The target is the flagellar secretion chaperone FliS from Clostridia.

Target sequence: MNNSYRAYMQSQVMTAPKEKLVIMMYDGILRFARGAKEACLRNDIEEANRNLIKAQSIVGELMGSLNFEAGDIAKSLFLLYDYMHRRLIEANVKKDPEIIEEVCGMAAELKEAWQQSLKALKEAPTEADAGG

Starting nanobody, numbered sequentially rather than by an antibody scheme: QVQLVESGGGLVQVGGSLRLSCVVSGSPKFLLQMGWYRQAPGKRREMVADIFFTGSTNYAGSVKGRFTISRDNAKKTSYLQMNNVKPEDTGVYYCRLLNPQEYWGQGTQVTVSS

Predicted structure:
Amino acid sequence: MNNSYRAYMQSQVMTAPKEKLVIMMYDGILRFARGAKEACLRNDIEEANRNLIKAQSIVGELMGSLNFEAGDIAKSLFLLYDYMHRRLIEANVKKDPEIIEEVCGMAAELKEAWQQSLKALKEAPTEADAGG
Amino acid sequence: QVQLVESGGGLVQVGGSLRLSCVVSGSPKFLLQMGWYRQAPGKRREMVADIFFTGSTNYAGSVKGRFTISRDNAKKTSYLQMNNVKPEDTGVYYCRLLNPQEYWGQGTQVTVSS
Repeated sequence: MNNSYRAYMQSQVMTAPKEKLVIMMYDGILRFARGAKEACLRNDIEEANRNLIKAQSIVGELMGSLNFEAGDIAKSLFLLYDYMHRRLIEANVKKDPEIIEEVCGMAAELKEAWQQSLKALKEAPTEADAGG
Repeated sequence: QVQLVESGGGLVQVGGSLRLSCVVSGSPKFLLQMGWYRQAPGKRREMVADIFFTGSTNYAGSVKGRFTISRDNAKKTSYLQMNNVKPEDTGVYYCRLLNPQEYWGQGTQVTVSS
């Protein structure tokens, strides 16, 4: 795990694992975006709108939770979340399932990256990460 | 295992042009942010250019208007077109991928001769 990623993870102040919350938020984006895609394909405009608004809200929460003192990883994530947010808005205006799938791909890759960081943390020696 | 391989470095005369390439291999299907950094002897590594997967770009002030970063998402490749090069552009150029993990290439030497 690189320094930027570790610094972001360590800047989260909580007794419960904050990284599991982030994974749950990506899962929420995926669930609501996929629900919206299905709704678009069956022309259920109200359901598509409702699900896309929920997905947008989760992305907004991710943007708002970034700690920019953690380095340029936070800036890069902000740019990605801002893009995902704008694409979800456009998907809702156009009811375009291809735009929804684009955002799903991004969320899935981010989830995988965070999950691998969690595995690395559980398998590392208890002191070595910080002291290296 | 993600690998970044730079190519295109070498000797170029002042005012000339050179094109650097960086190919990303390995597991990521999606490349969030690619960039080029450089390090001159005795100096810190500095950002030259960044390109986001949407095509949005940022440049260091010292290269703006002379260098152009671009990317080919299908080939997982970024390019740095260096025009009107100056002696100050001499250094080792490193490809960077931020995805969100950070990856670096081995670097390619660019030498600007007068």

All structures and changes in binding described here are computed predictions, and none has been checked by experiment.

## Trial 1: position 98

Phenylalanine in place of Leu98, in the nanobody's CDR3, lowers predicted affinity. Neither version can be placed reliably on FliS, so no contacts explain the difference. The starting design remains the parent, the best design so far and the one that receives the next swap.

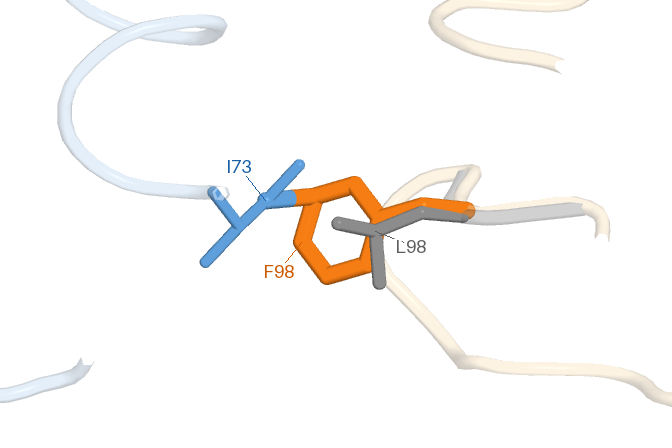
Phenylalanine (orange) in place of Leu98 (gray) near target Ile73 (blue), with the old binder overlaid on the new pose. Only one of the repeated predictions is pictured each time, with dashes for its possible hydrogen bonds; the text counts only contacts that most of the models share.

## Trial 2: position 53

With isoleucine in place of Phe53 in CDR2, computed binding goes down. Both poses are again uncertain, which leaves the cause open, and Phe53 stays.

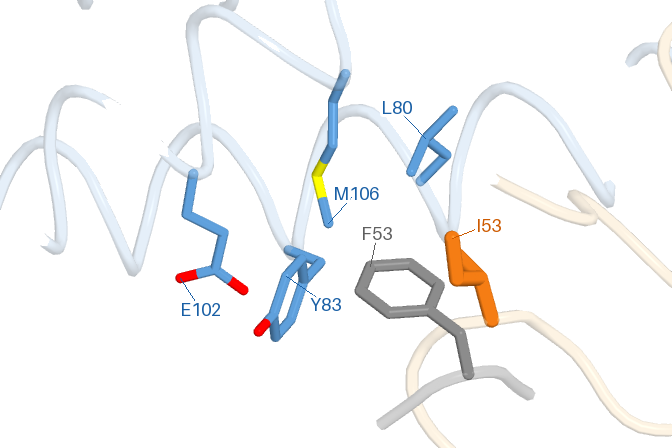
Isoleucine in place of Phe53, with target Leu80, Tyr83, Glu102 and Met106.

## Trial 3: position 52

Histidine in place of Phe52, also in CDR2, gives a design predicted to bind far more tightly. Whereas the parent has no dependable pose, this variant settles against a helical surface of FliS. His52 packs against target Ser76 and Leu79 and forms a hydrogen bond to the backbone of Ser76.

Histidine keeps a flat ring but adds nitrogens capable of hydrogen bonding, which may anchor the loop in a way phenylalanine cannot. This design becomes the parent.

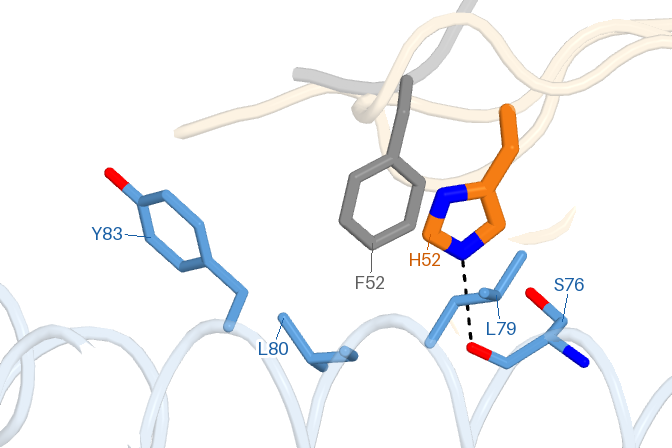
Histidine in place of Phe52, with target Ser76, Leu79, Leu80 and Tyr83.

## Trial 4: position 98

With glutamate in place of Leu98 in CDR3, predicted affinity is much lower. The parent's leucine rests against target Ile73, while the variant has no reliable placement. A likely reason is the cost of stripping water from a carboxylate beside a hydrophobic side chain. Leucine is retained.

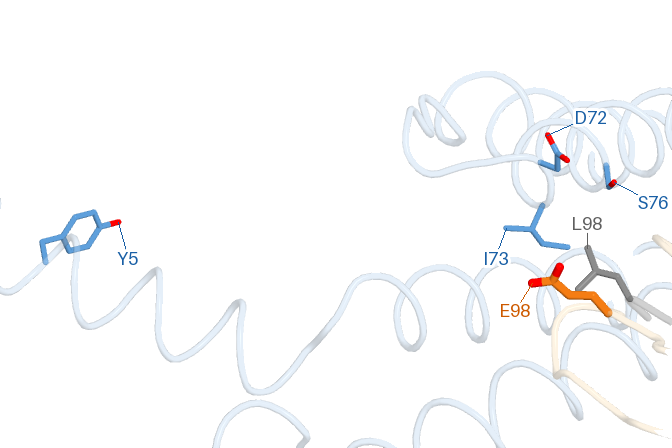
Glutamate in place of Leu98, with target Tyr5, Asp72, Ile73 and Ser76.

## Trial 5: position 100

Phenylalanine in place of Pro100 in CDR3 makes the nanobody less likely to bind, by the model. Proline touches target Ile73 and Ala113. Phenylalanine keeps Ala113, leaves Ile73 and reaches target Leu77, Leu110 and Trp114. Elsewhere, binder Phe53 gains contact with target Leu80, but binder Gln33 loses its hydrogen bond to target Ser76.

The larger ring, or the loss of proline's rigidity, may shift the binder enough to outweigh the added packing. The swap is dropped.

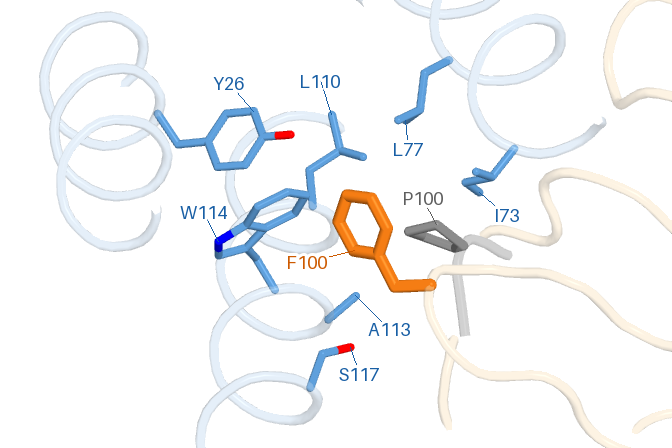
Phenylalanine in place of Pro100, with target residues including Ile73, Leu77, Leu110, Ala113 and Trp114.

## Trial 6: position 30

Glutamate goes in place of Phe30 in CDR1, and computed binding falls sharply. In the parent, the ring lies against target Leu80, Met106 and Glu109; after the swap, the pose is uncertain. Glutamate probably suits the two nonpolar side chains poorly and may also be repelled by Glu109. The parent is unchanged.

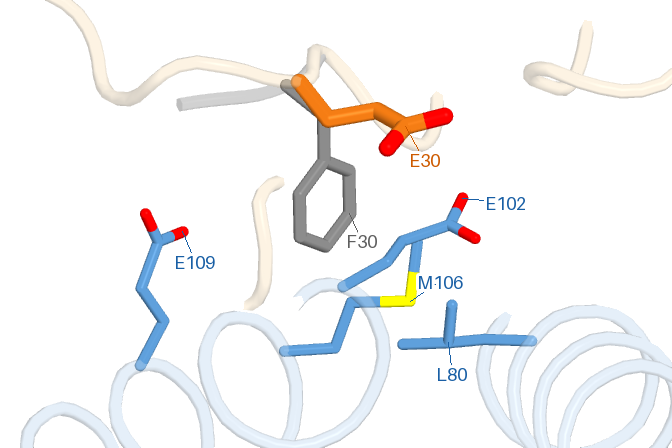
Glutamate in place of Phe30, overlaid on the parent's pose, with target Leu80, Glu102, Met106 and Glu109.

## Trial 7: position 98

With histidine in place of Leu98, the nanobody is predicted to bind much more weakly. Leucine's contact with target Ile73 gives way to an unresolved arrangement. The polar ring that helps at position 52 seems a poor substitute for an aliphatic side chain here, and it is not kept.

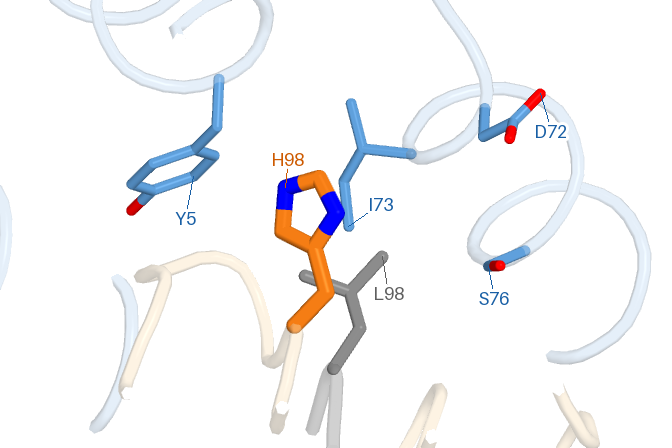
Histidine in place of Leu98, with target Tyr5, Asp72, Ile73 and Ser76.

## Trial 8: position 58

Glutamate in place of Asn58 in CDR2 raises predicted affinity. Asparagine has no consistent contact with FliS, and glutamate only grazes target Lys75. Meanwhile, binder Phe30 gains packing against target Leu110.

Attraction between opposite charges at the rim of the interface could contribute, although so light a contact cannot establish the cause. Glu58 joins His52 in the new parent.

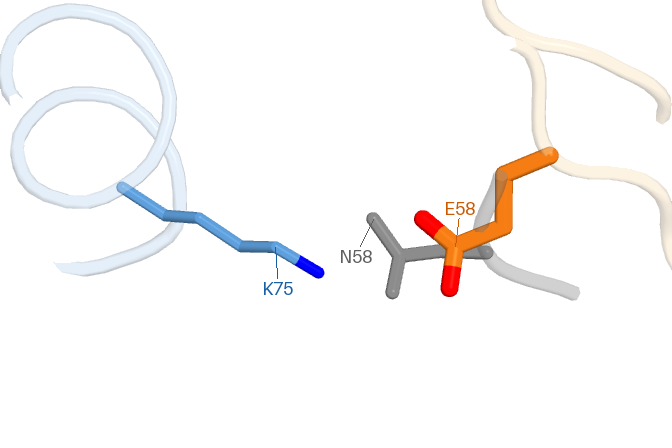
Glutamate in place of Asn58, with target Lys75.

## Trial 9: position 52

With serine in place of His52, the modelled interface deteriorates greatly. The parent's histidine hydrogen bonds to both the backbone and side chain of target Ser76 and packs against Ser76, Leu79 and Leu80. The serine variant lacks a trustworthy pose.

Serine offers hydrogen bonding without a ring, and phenylalanine a ring without polar atoms. Their results together suggest that this position needs both features, so His52 stays.

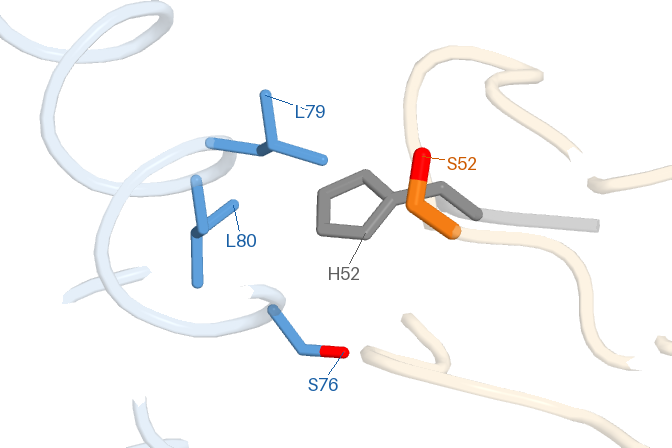
Serine in place of His52, with target Ser76, Leu79 and Leu80.

## Trial 10: position 29

Tyrosine in place of Lys29 in CDR1 leaves the design far less likely to bind, by the model. Lysine merely brushes target Glu109, yet the variant cannot be docked with confidence. That contact hardly explains so large an effect, though lost charge attraction or an altered loop shape might. Lys29 is kept.

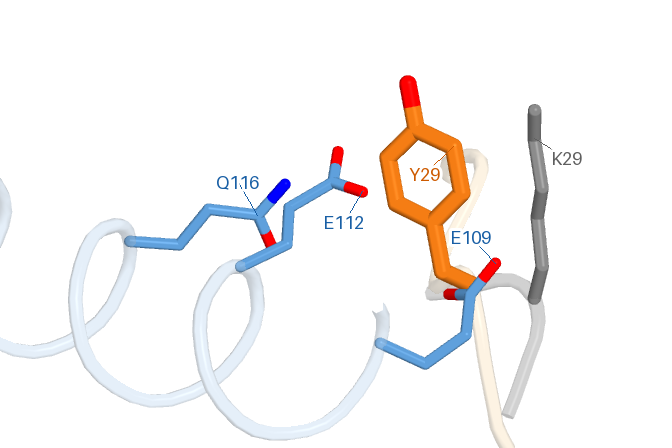
Tyrosine in place of Lys29, overlaid on the parent's pose, with target Glu109, Glu112 and Gln116.

## Trial 11: position 30

With lysine in place of Phe30, predicted affinity is much lower. Phenylalanine contacts target Leu80, Glu109 and Leu110. Lysine lies along target Met106 and Glu109, and its backbone hydrogen bonds to Glu109, but contact with both leucines is lost.

Since either charge fares badly here, hydrophobic packing probably matters more than complementing the nearby glutamate. The parent keeps Phe30.

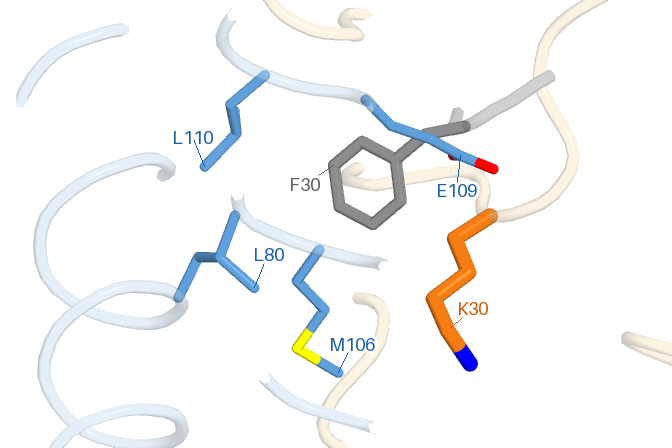
Lysine in place of Phe30, with target Leu80, Met106, Glu109 and Leu110.

## Trial 12: position 32

Aspartate in place of Leu32 in CDR1 sends computed binding steeply down. Leucine nestles against target Ser76, Leu77 and Leu80, whereas the variant finds no convincing position. A short, charged side chain presumably cannot cover this largely nonpolar patch and is costly to bury there. The swap is discarded.

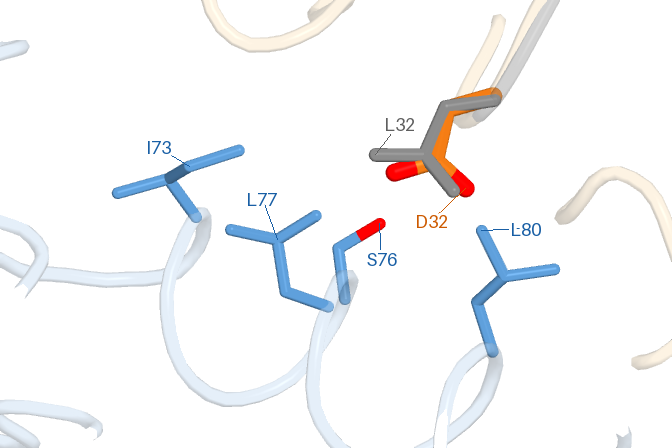
Aspartate in place of Leu32, overlaid on the parent's pose, with target Ile73, Ser76, Leu77 and Leu80.

## Trial 13: position 98

Phenylalanine in place of Leu98, now alongside His52 and Glu58, yields a design predicted to bind far more weakly. Leucine fits against target Asp72 and Ile73, and the pose becomes unreliable with the ring. The direction matches trial 1 and suggests that shape matters here as well as hydrophobicity. Leu98 remains.

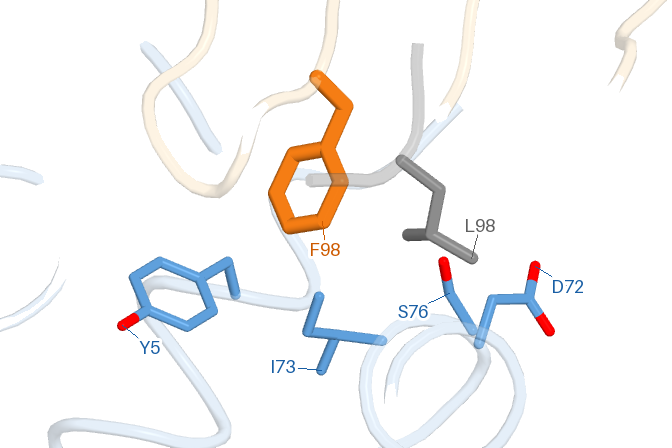
Phenylalanine in place of Leu98, with target Tyr5, Asp72, Ile73 and Ser76.

## Trial 14: position 98

With glutamine in place of Leu98, the modelled interface deteriorates severely. No well-defined pose replaces the parent's packing against target Asp72 and Ile73. Glutamine is neutral and flexible, so neither charge nor ring bulk alone accounts for the losses at this position. A compact, branched, nonpolar side chain appears to fit best, and the parent stands.

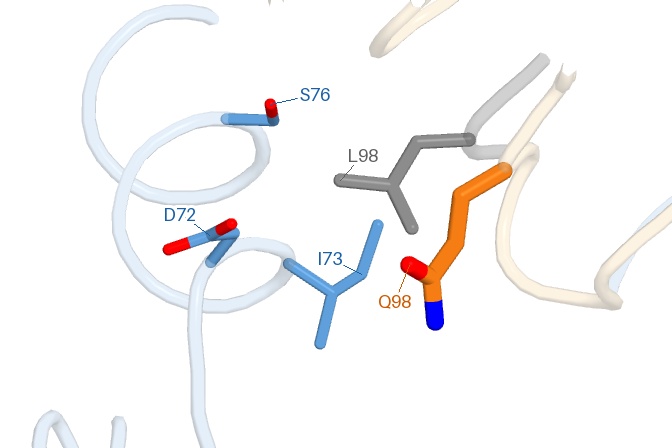
Glutamine in place of Leu98, with target Asp72, Ile73 and Ser76.

## Trial 15: position 28

Glycine goes in place of Pro28 in CDR1, and computed binding goes up. Proline makes no lasting contact with FliS, and glycine only skims target Glu109. The new packing appears elsewhere: binder Phe30 meets target Met106, and binder Pro100 meets target Leu110.

Glycine allows backbone angles that proline forbids, which may let CDR1 relax and the nanobody seat more closely. The swap is carried forward.

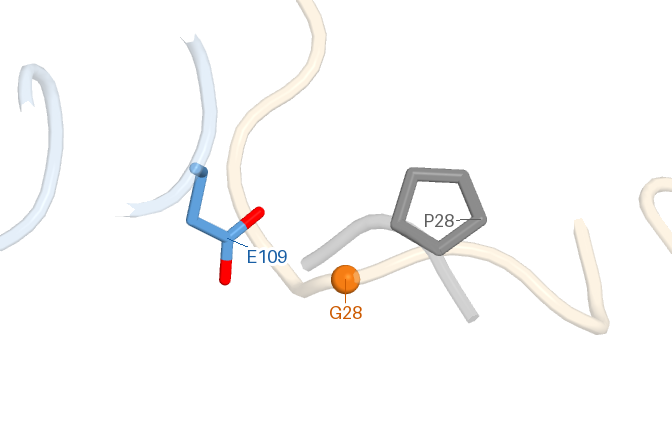
Glycine in place of Pro28 near target Glu109, with the old binder overlaid on the new pose.

## What FliS wants from a binder

The best design overall carries Gly28, His52 and Glu58. Its predicted affinity is far higher than that of the starting nanobody, although confidence in its modelled interface is only moderate.

Final sequence: QVQLVESGGGLVQVGGSLRLSCVVSGSGKFLLQMGWYRQAPGKRREMVADIHFTGSTEYAGSVKGRFTISRDNAKKTSYLQMNNVKPEDTGVYYCRLLNPQEYWGQGTQVTVSS

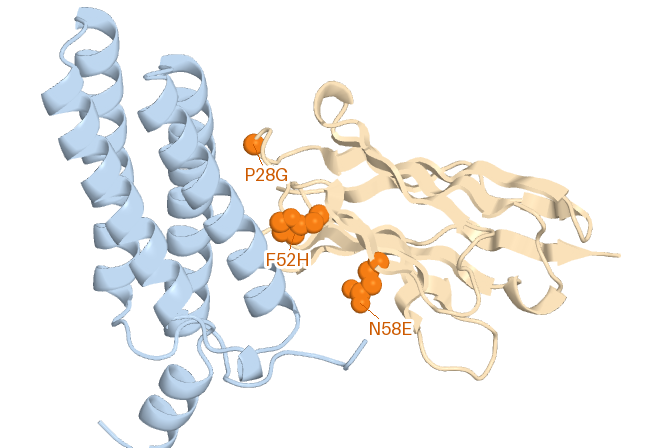
The final complex, with FliS in pale blue, the nanobody in pale orange and the changed positions 28, 52 and 58 as orange spheres.

The predictions favor nonpolar side chains covering the hydrophobic faces of the FliS helices. Binder Phe30 spreads its ring over target Leu80, Met106 and Leu110, while binder Leu32 also covers Leu80. In CDR3, the compact Leu98 and Pro100 both meet target Ile73. Binder Phe53, preferred to isoleucine, lies against target Tyr83 and Met106.

Among polar contacts, the predictions most clearly favor a hydrogen-bonding ring at position 52, facing target Ser76. The model also shows binder Gln33 hydrogen bonding to Ser76, binder Arg96 forming a salt bridge with target Asp72, and binder Thr54 touching target Tyr83, though no swap tests these positions. At the rim, the favored residues are a flexible glycine at 28, an acidic side chain at 58 near target Lys75, and lysine at 29, whose backbone hydrogen bonds to target Glu109.

The predictions argue against charge at position 30, aspartate at 32, polar or aromatic replacements at 98, and bulky rings at 29 or 100. They also disfavor giving up either the ring or the hydrogen bonding at 52.